# Mutating a nanobody against dihydrofolate reductase

The binder covers a mostly helical surface of dihydrofolate reductase from Thiohalorhabdus denitrificans. One helix presents alanines and a methionine between two glutamates, and beside it lie a proline, a phenylalanine, an aspartate and the target's N-terminus. All structures and binding outcomes here are computed, not measured.

Target sequence: MQITMIMAASDNGVIGVDNRLPWALPDDLRFFARQTRGKMVLMGRRTYDSLGPTAERPNPLPGRILLVVTGRPGDFPLECEEVVPVGSVQEGLAMAEALGEEELMVAGGHSVFMEAWPFADRILLTRVHGQFEGDTFVPDPDPRKWREVSSEHHPVDPDHAYPFTTSTLERRT

Starting nanobody: EVQLVESGGGLVQAGESLRLSCAASGSVSNILVTGWYRQPPGKQREGVAAITNDDKPFYAESVKGRFAISKANAKNTVYLQMNSLRPEDTAVYYCKVRIEGGKYWGQGTQVTVSS

A model of the two together, with the target as the first chain:
Amino acid sequence: MQITMIMAASDNGVIGVDNRLPWALPDDLRFFARQTRGKMVLMGRRTYDSLGPTAERPNPLPGRILLVVTGRPGDFPLECEEVVPVGSVQEGLAMAEALGEEELMVAGGHSVFMEAWPFADRILLTRVHGQFEGDTFVPDPDPRKWREVSSEHHPVDPDHAYPFTTSTLERRT
Amino acid sequence: EVQLVESGGGLVQAGESLRLSCAASGSVSNILVTGWYRQPPGKQREGVAAITNDDKPFYAESVKGRFAISKANAKNTVYLQMNSLRPEDTAVYYCKVRIEGGKYWGQGTQVTVSS
């Protein structure tokens, strides 16, 4: 099973502020949707809650199975066939392995990224160009451990106030 | 870094049991998850079971209630108890570990279930 982290971070490493993204990038959201479609997606409880799930729509990312890391999985209110609480990142990984998943997507937040980082094979990194104020950060991937295999630059346009670069990073073996 | 040796495969009749062993050696302190996969004849490799470092087991639907994964705490060994075996369980069974910075496979052990 390949473990892929998918994230957006500013030039200064910001991934969030007050459980929100400090930018709106519709093409990056479409990229996220394409990359995660048909896959299991591991995320923290706060990240799940930020997607606006409801009792009527517990899966805010249709066409994916969500693994939601929570300290009390037995008390998780919105469990369904497509939304599965797990007690840890390790449990999410073990479930995906047992089910024979070819690729597990890791969609954050901070604690889920940090716990998955030592075990991840690939990073799909969106670098949002600019300096942002935020309360949640990730480190820059170490180029001695991570090789950039592709990148694509996206300029400012009427729908995107910030330029951004999408990169694929692979763990050096 | 990590070597995996599977054992316990063989030929059995339907309804019988086997226990597979996966012994890990080398840099074993960083193992996060240990799993069992199988490759049936002419098919792609599929997941069977996995266990966390804190002994939480997970299973594929096809083997739930028949198979049990466990660990020997002091031996760096993971077991797959396979009960009520069916001809459809015929495969090469592989042990896999995920560690910091890598993943490792065993060479596999043949399980053949005759009707």

Numbering runs sequentially along each chain, not by an antibody scheme, and residues belong to the binder unless marked as the target's. Each design is made from, and compared with, the best one so far, called the reference.

## L32F+F58N

After L32F+F58N, does the nanobody bind more or less avidly?

Prediction: Far less avidly. In CDR2, F58 lies against target E91, A94 and M95, and the smaller, polar asparagine loses the glutamate contact. In CDR1, F32 adds contact with target L93. Losing the ring at 58 may be costly, but the two effects cannot be separated.

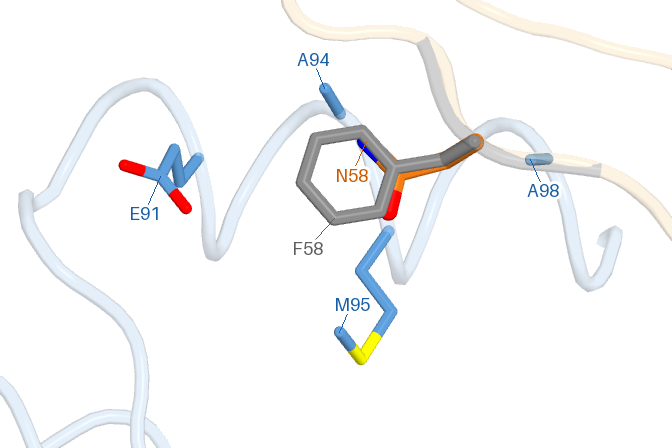
F58N is shown with the old side chain in gray, the new one in orange, and target E91, A94, M95 and A98 in blue. Dashes in these pictures mark polar contacts in a single prediction; only those that persist from model to model count as bonds in the text.

## V28T+N30D

Which direction does binding move with V28T+N30D?

Prediction: Upward. Both positions sit in CDR1. Before and after, residue 28 has no lasting target contact and residue 30 only grazes target F119, so contacts do not explain the gain. Both mutations enter the reference.

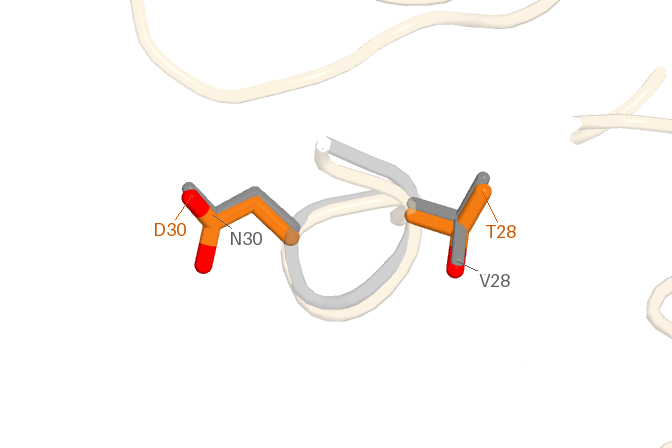
V28T and N30D are shown, with no target residue near enough to draw.

## D30A+G101P

True or false: D30A+G101P changes binding very little?

Prediction: False; binding deteriorates sharply. In CDR3, G101 makes a backbone-to-backbone hydrogen bond with target P118. Proline, which has no amide hydrogen and restricts the backbone, loses that bond and rests against target R171. This is a plausible cause, although A30 also gives up a faint contact with target F119.

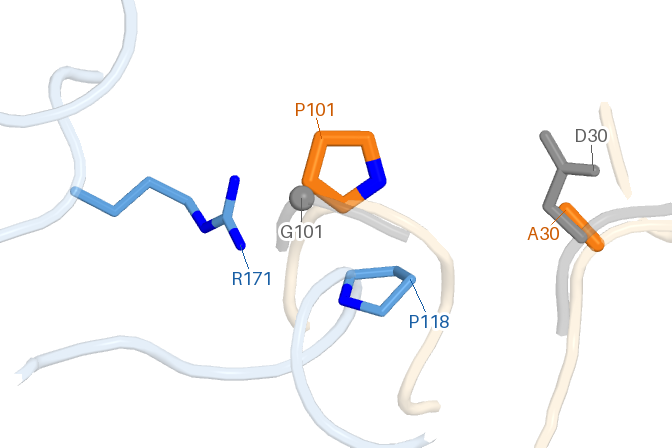
D30A and G101P appear with target P118 and R171.

## L32V

Does L32V damage binding?

Prediction: It doesn't; binding improves. Valine keeps leucine's contacts with target Q90 and F119. Neighboring V33 now reaches target L93, while K56 loses its salt bridge to target E91. The shorter side chain may let CDR1 settle closer to the helix. L32V joins the reference.

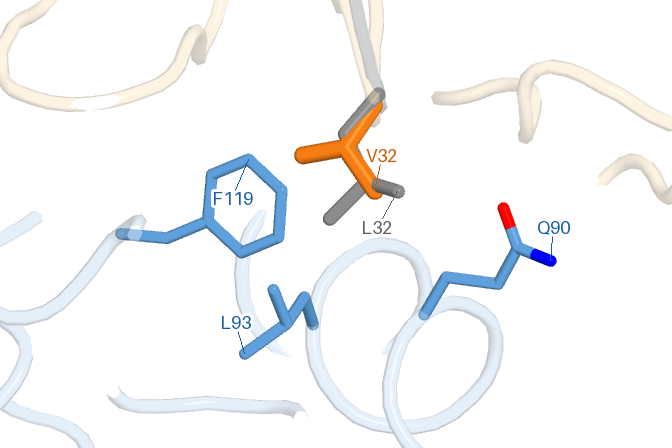
L32V is shown beside target Q90, L93 and F119.

## E100Y

Can I order E100Y without worrying about losing binding?

Prediction: No, binding likely drops steeply. Glutamate and tyrosine at this CDR3 position both lean on target P118. Elsewhere, V33 loses target L93 and K56 regains its salt bridge to target E91, suggesting that the bulky ring shifts how the binder sits.

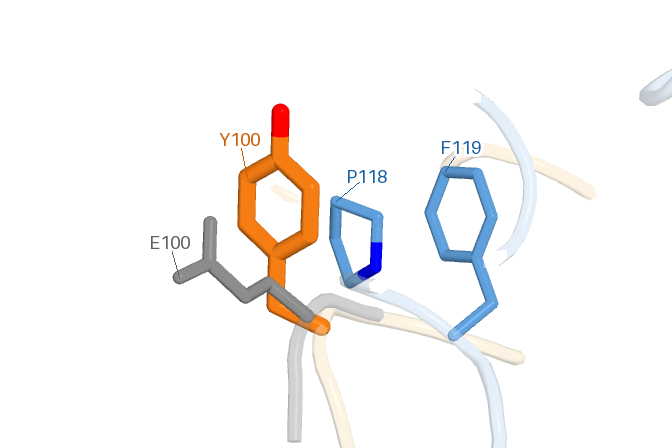
E100Y appears with target P118 and F119.

## R98P+G101P

After R98P+G101P, is binding stronger or weaker?

Prediction: Much weaker, it seems. In CDR3, R98 forms salt bridges with target E97 and D121, hydrogen-bonds to the backbone of target M1 and F119, and contacts target I3. G101 supplies its bond to target P118. Two prolines may distort the loop, but the variant cannot be placed reliably, so its contacts are unknown.

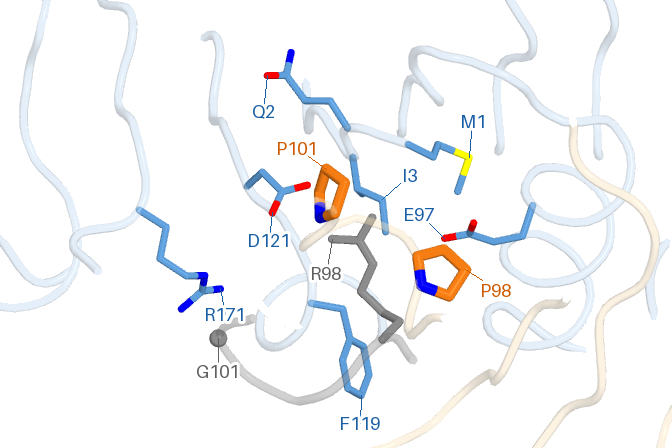
R98P+G101P is laid onto the reference pose, near target M1, I3, E97, F119, D121 and R171.

## F58L+E100T

Which way does binding move with F58L+E100T?

Prediction: Downward, by a lot. The binder adopts a different pose, in which residue 58 trades target E91, A94 and M95 for target M40, I65 and L99, and residue 100 leaves target P118. Either mutation could be unsettling the original fit.

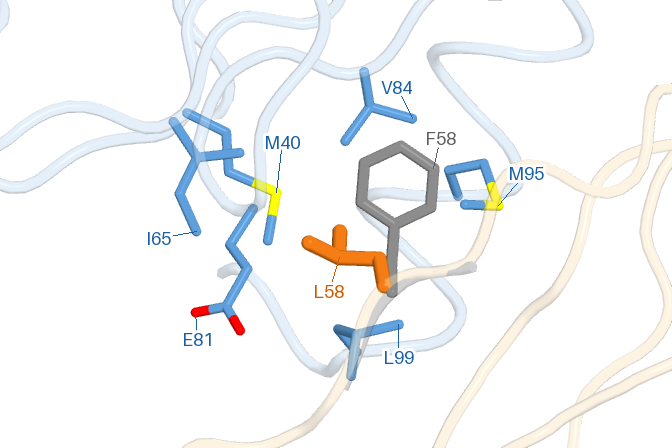
F58L is shown with the old binder laid onto the new pose, near target M40, I65, M95 and L99.

## F58Y+G101Q

True or false: F58Y+G101Q leaves binding close to that of the reference?

Prediction: False; binding deteriorates greatly. Y58 keeps the ring's contacts and adds a hydrogen bond to target E91. Q101 keeps the backbone bond to target P118 and reaches target R171. However, V33 no longer rests on target L93, nor K96 on target E97, so the local gains may come at the expense of the wider fit.

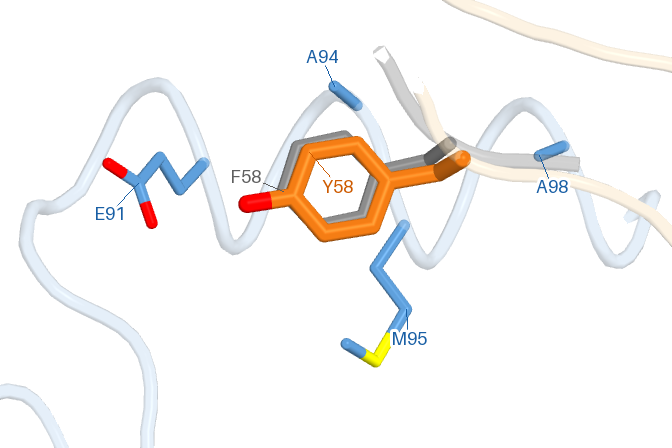
F58Y appears with target E91, A94, M95 and A98.

## N53L+D54L

Does N53L+D54L harm binding?

Prediction: It does; binding suffers badly. N53 and D54 in CDR2 only brush target Q90, and neither leucine finds a stable contact. The close fit of V33 to target L93 and of K96 to target E97 is also lost. Polar side chains may suit this loop better than hydrophobic ones left without a partner.

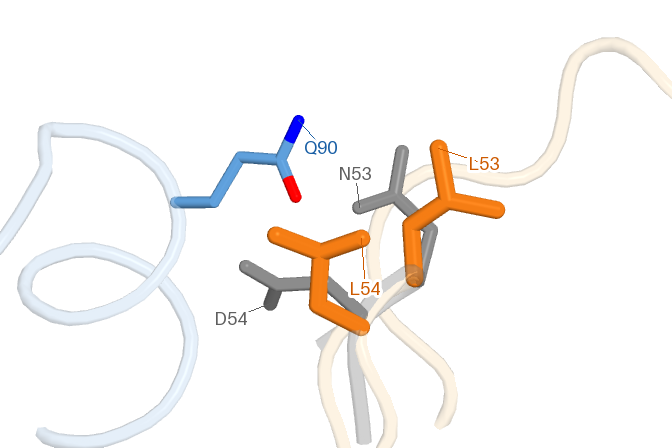
N53L and D54L are shown with target Q90.

## E100Y+K103E

Can I order E100Y+K103E and expect to keep binding?

Prediction: Yes, binding should hold about steady. Y100 still meets target P118. In CDR3, K103 has a salt bridge to target D121, whereas E103 sits near the like-charged target E97, which also loses its bridge to R98. Since E100Y alone fares so poorly, K103E appears to compensate, though these contacts do not show how. The reference stays unchanged.

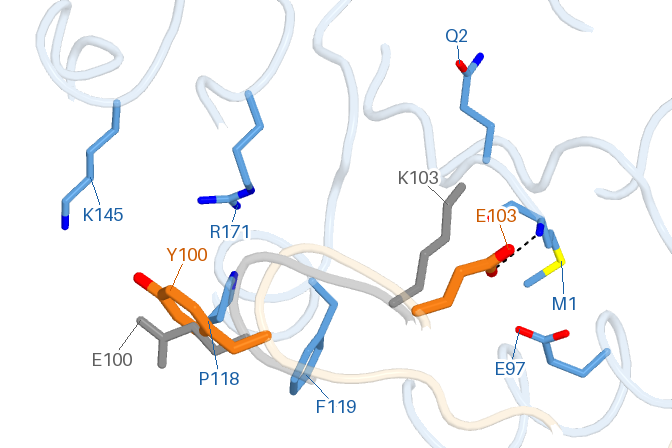
E100Y and K103E appear with target M1, E97, P118 and F119.

## N53Y+R98S

After N53Y+R98S, does the nanobody bind more or less avidly?

Prediction: Much less avidly. Serine replaces arginine's whole network with a glancing contact to target E97, and Y53 loses the light touch on target Q90. V32 and V33 also lose target Q90 and L93, respectively. Serine may be too small to fill the site, though N53Y could contribute.

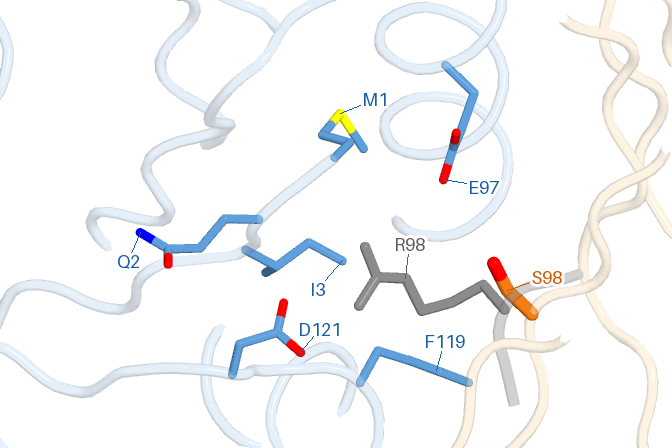
R98S is shown among target M1, I3, E97, F119 and D121.

## K96R

Which direction does binding take with K96R?

Prediction: Steeply downward. K96 in CDR3 both lies against target E97 and forms a salt bridge with it. Arginine keeps the bridge and adds a hydrogen bond to the backbone of target M1, but loses the packing. With charge preserved, lysine's slimmer shape seems to matter.

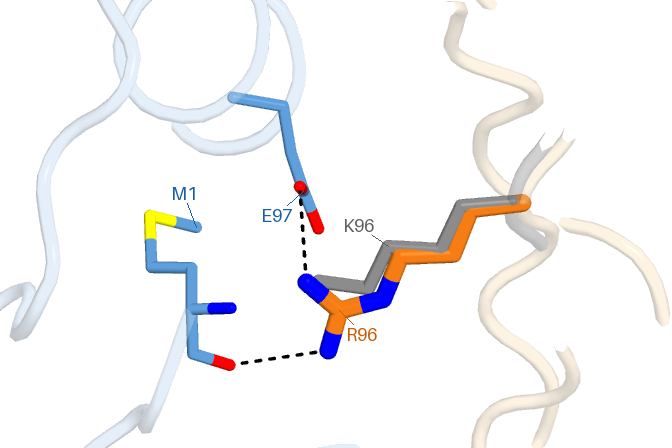
K96R appears with target M1 and E97.

## A50M+R98L

True or false: A50M+R98L makes little difference to binding?

Prediction: False; binding deteriorates severely. L98 exchanges arginine's polar network for hydrophobic contact with target L93 and F119. In CDR2, A50 faces target A94 and A98, and methionine extends to target E97 as well, whose backbone loses its hydrogen bond with framework Y37. Crowding at 50 is plausible, but leucine may share the blame.

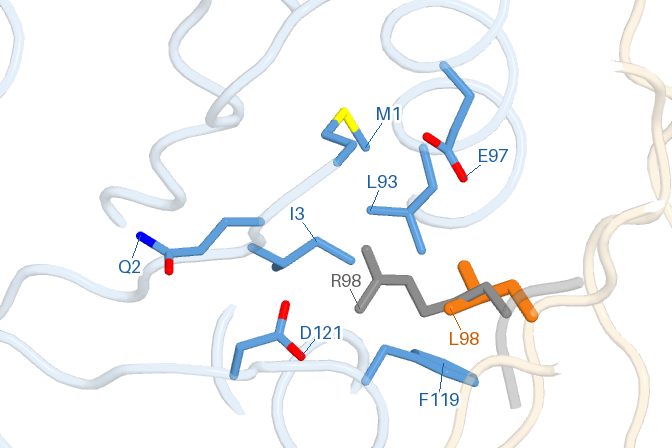
R98L is shown among target M1, I3, L93, E97, F119 and D121.

## R98I+I99S

Does R98I+I99S damage binding?

Prediction: It doesn't; binding improves. I98 gives up arginine's salt bridges and hydrogen bonds to nestle against target E97 and F119. Residue 99 stays peripheral, skimming target F119 but no longer target P118. K103 gains contact with target I3 and moves its hydrogen bond from the backbone of target M1 to that of target F119. The pair may let CDR3 repack more snugly, and both mutations enter the reference.

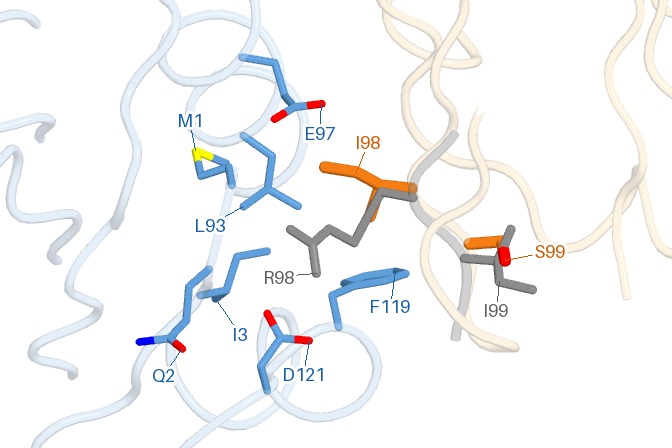
R98I and I99S appear with target M1, I3, L93, E97, F119 and D121.

## A50V+F58Q

Can I order A50V+F58Q without risking binding?

Prediction: No, binding likely plummets. In the reference, A50 and F58 together cover target E91, A94, M95 and A98. No trustworthy pose emerges for the variant, so it is only an inference that added bulk at 50 or a polar replacement for the ring spoils this fit.

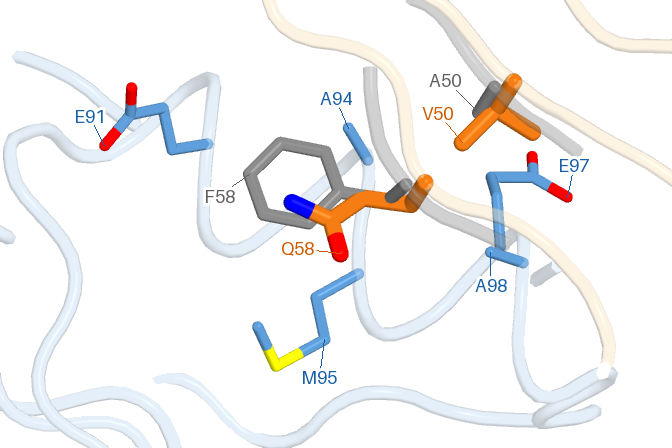
A50V and F58Q are shown with target E91, A94, M95, E97 and A98.

## F58L

After F58L alone, is binding tighter or looser?

Prediction: Far looser, it seems. Leucine still touches target A94 and M95 but loses target E91. Hydrophobic character alone appears insufficient, and phenylalanine's broad ring probably covers the helix better.

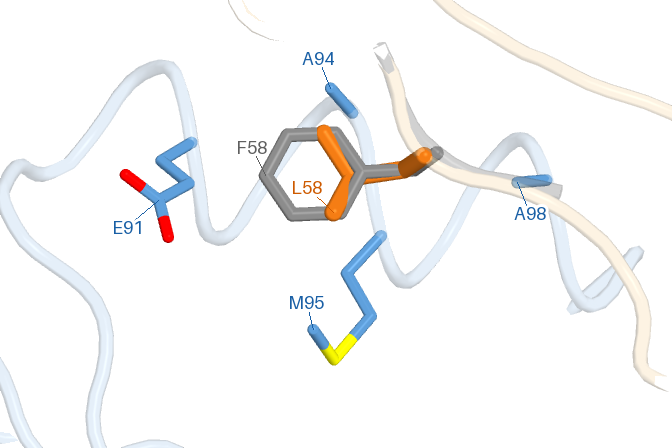
F58L appears with target E91, A94, M95 and A98.

## V28T+N30D+L32V+R98I+I99S

The best design overall carries these mutations. It is predicted to bind far better than the starting nanobody, and its interface is modelled with confidence.

Final sequence: EVQLVESGGGLVQAGESLRLSCAASGSTSDIVVTGWYRQPPGKQREGVAAITNDDKPFYAESVKGRFAISKANAKNTVYLQMNSLRPEDTAVYYCKVISEGGKYWGQGTQVTVSS

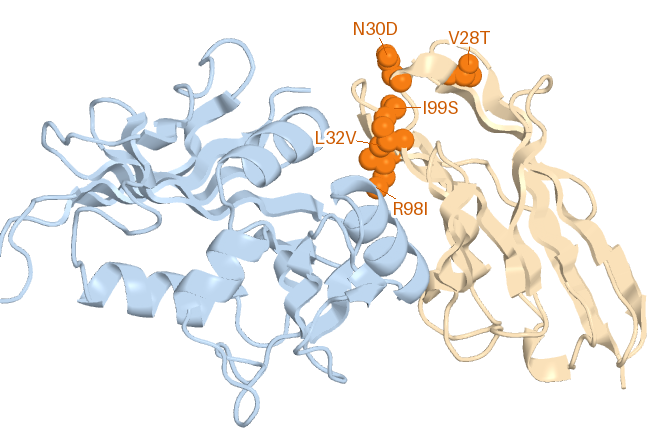
The whole final complex shows the target in pale blue and the binder in pale orange, with side chains that differ from the start as orange spheres.

## What this target wants from a binder

Along the target helix from Q90 to A98, the predictions favor close packing: valine over leucine at binder position 32, V33 beside it, and phenylalanine at 58. They also favor keeping a small alanine at 50, although that evidence comes only from paired mutations. Target E97 is held by hydrogen bonds from Y37 and a salt bridge from K96, where lysine is preferred to arginine.

Around target P118, F119 and D121, the favored CDR3 combines I98 and S99 with E100, a flexible G101 and K103. Arginine's polar network at 98 is dispensable in that combination, yet designs carrying proline, serine or leucine there, each with a second mutation, fare poorly.

The predictions argue against replacing F58, putting proline at 101, placing leucines at both 53 and 54, or introducing Y100 alone. An added hydrogen bond is no assurance of a gain when packing is lost along with it.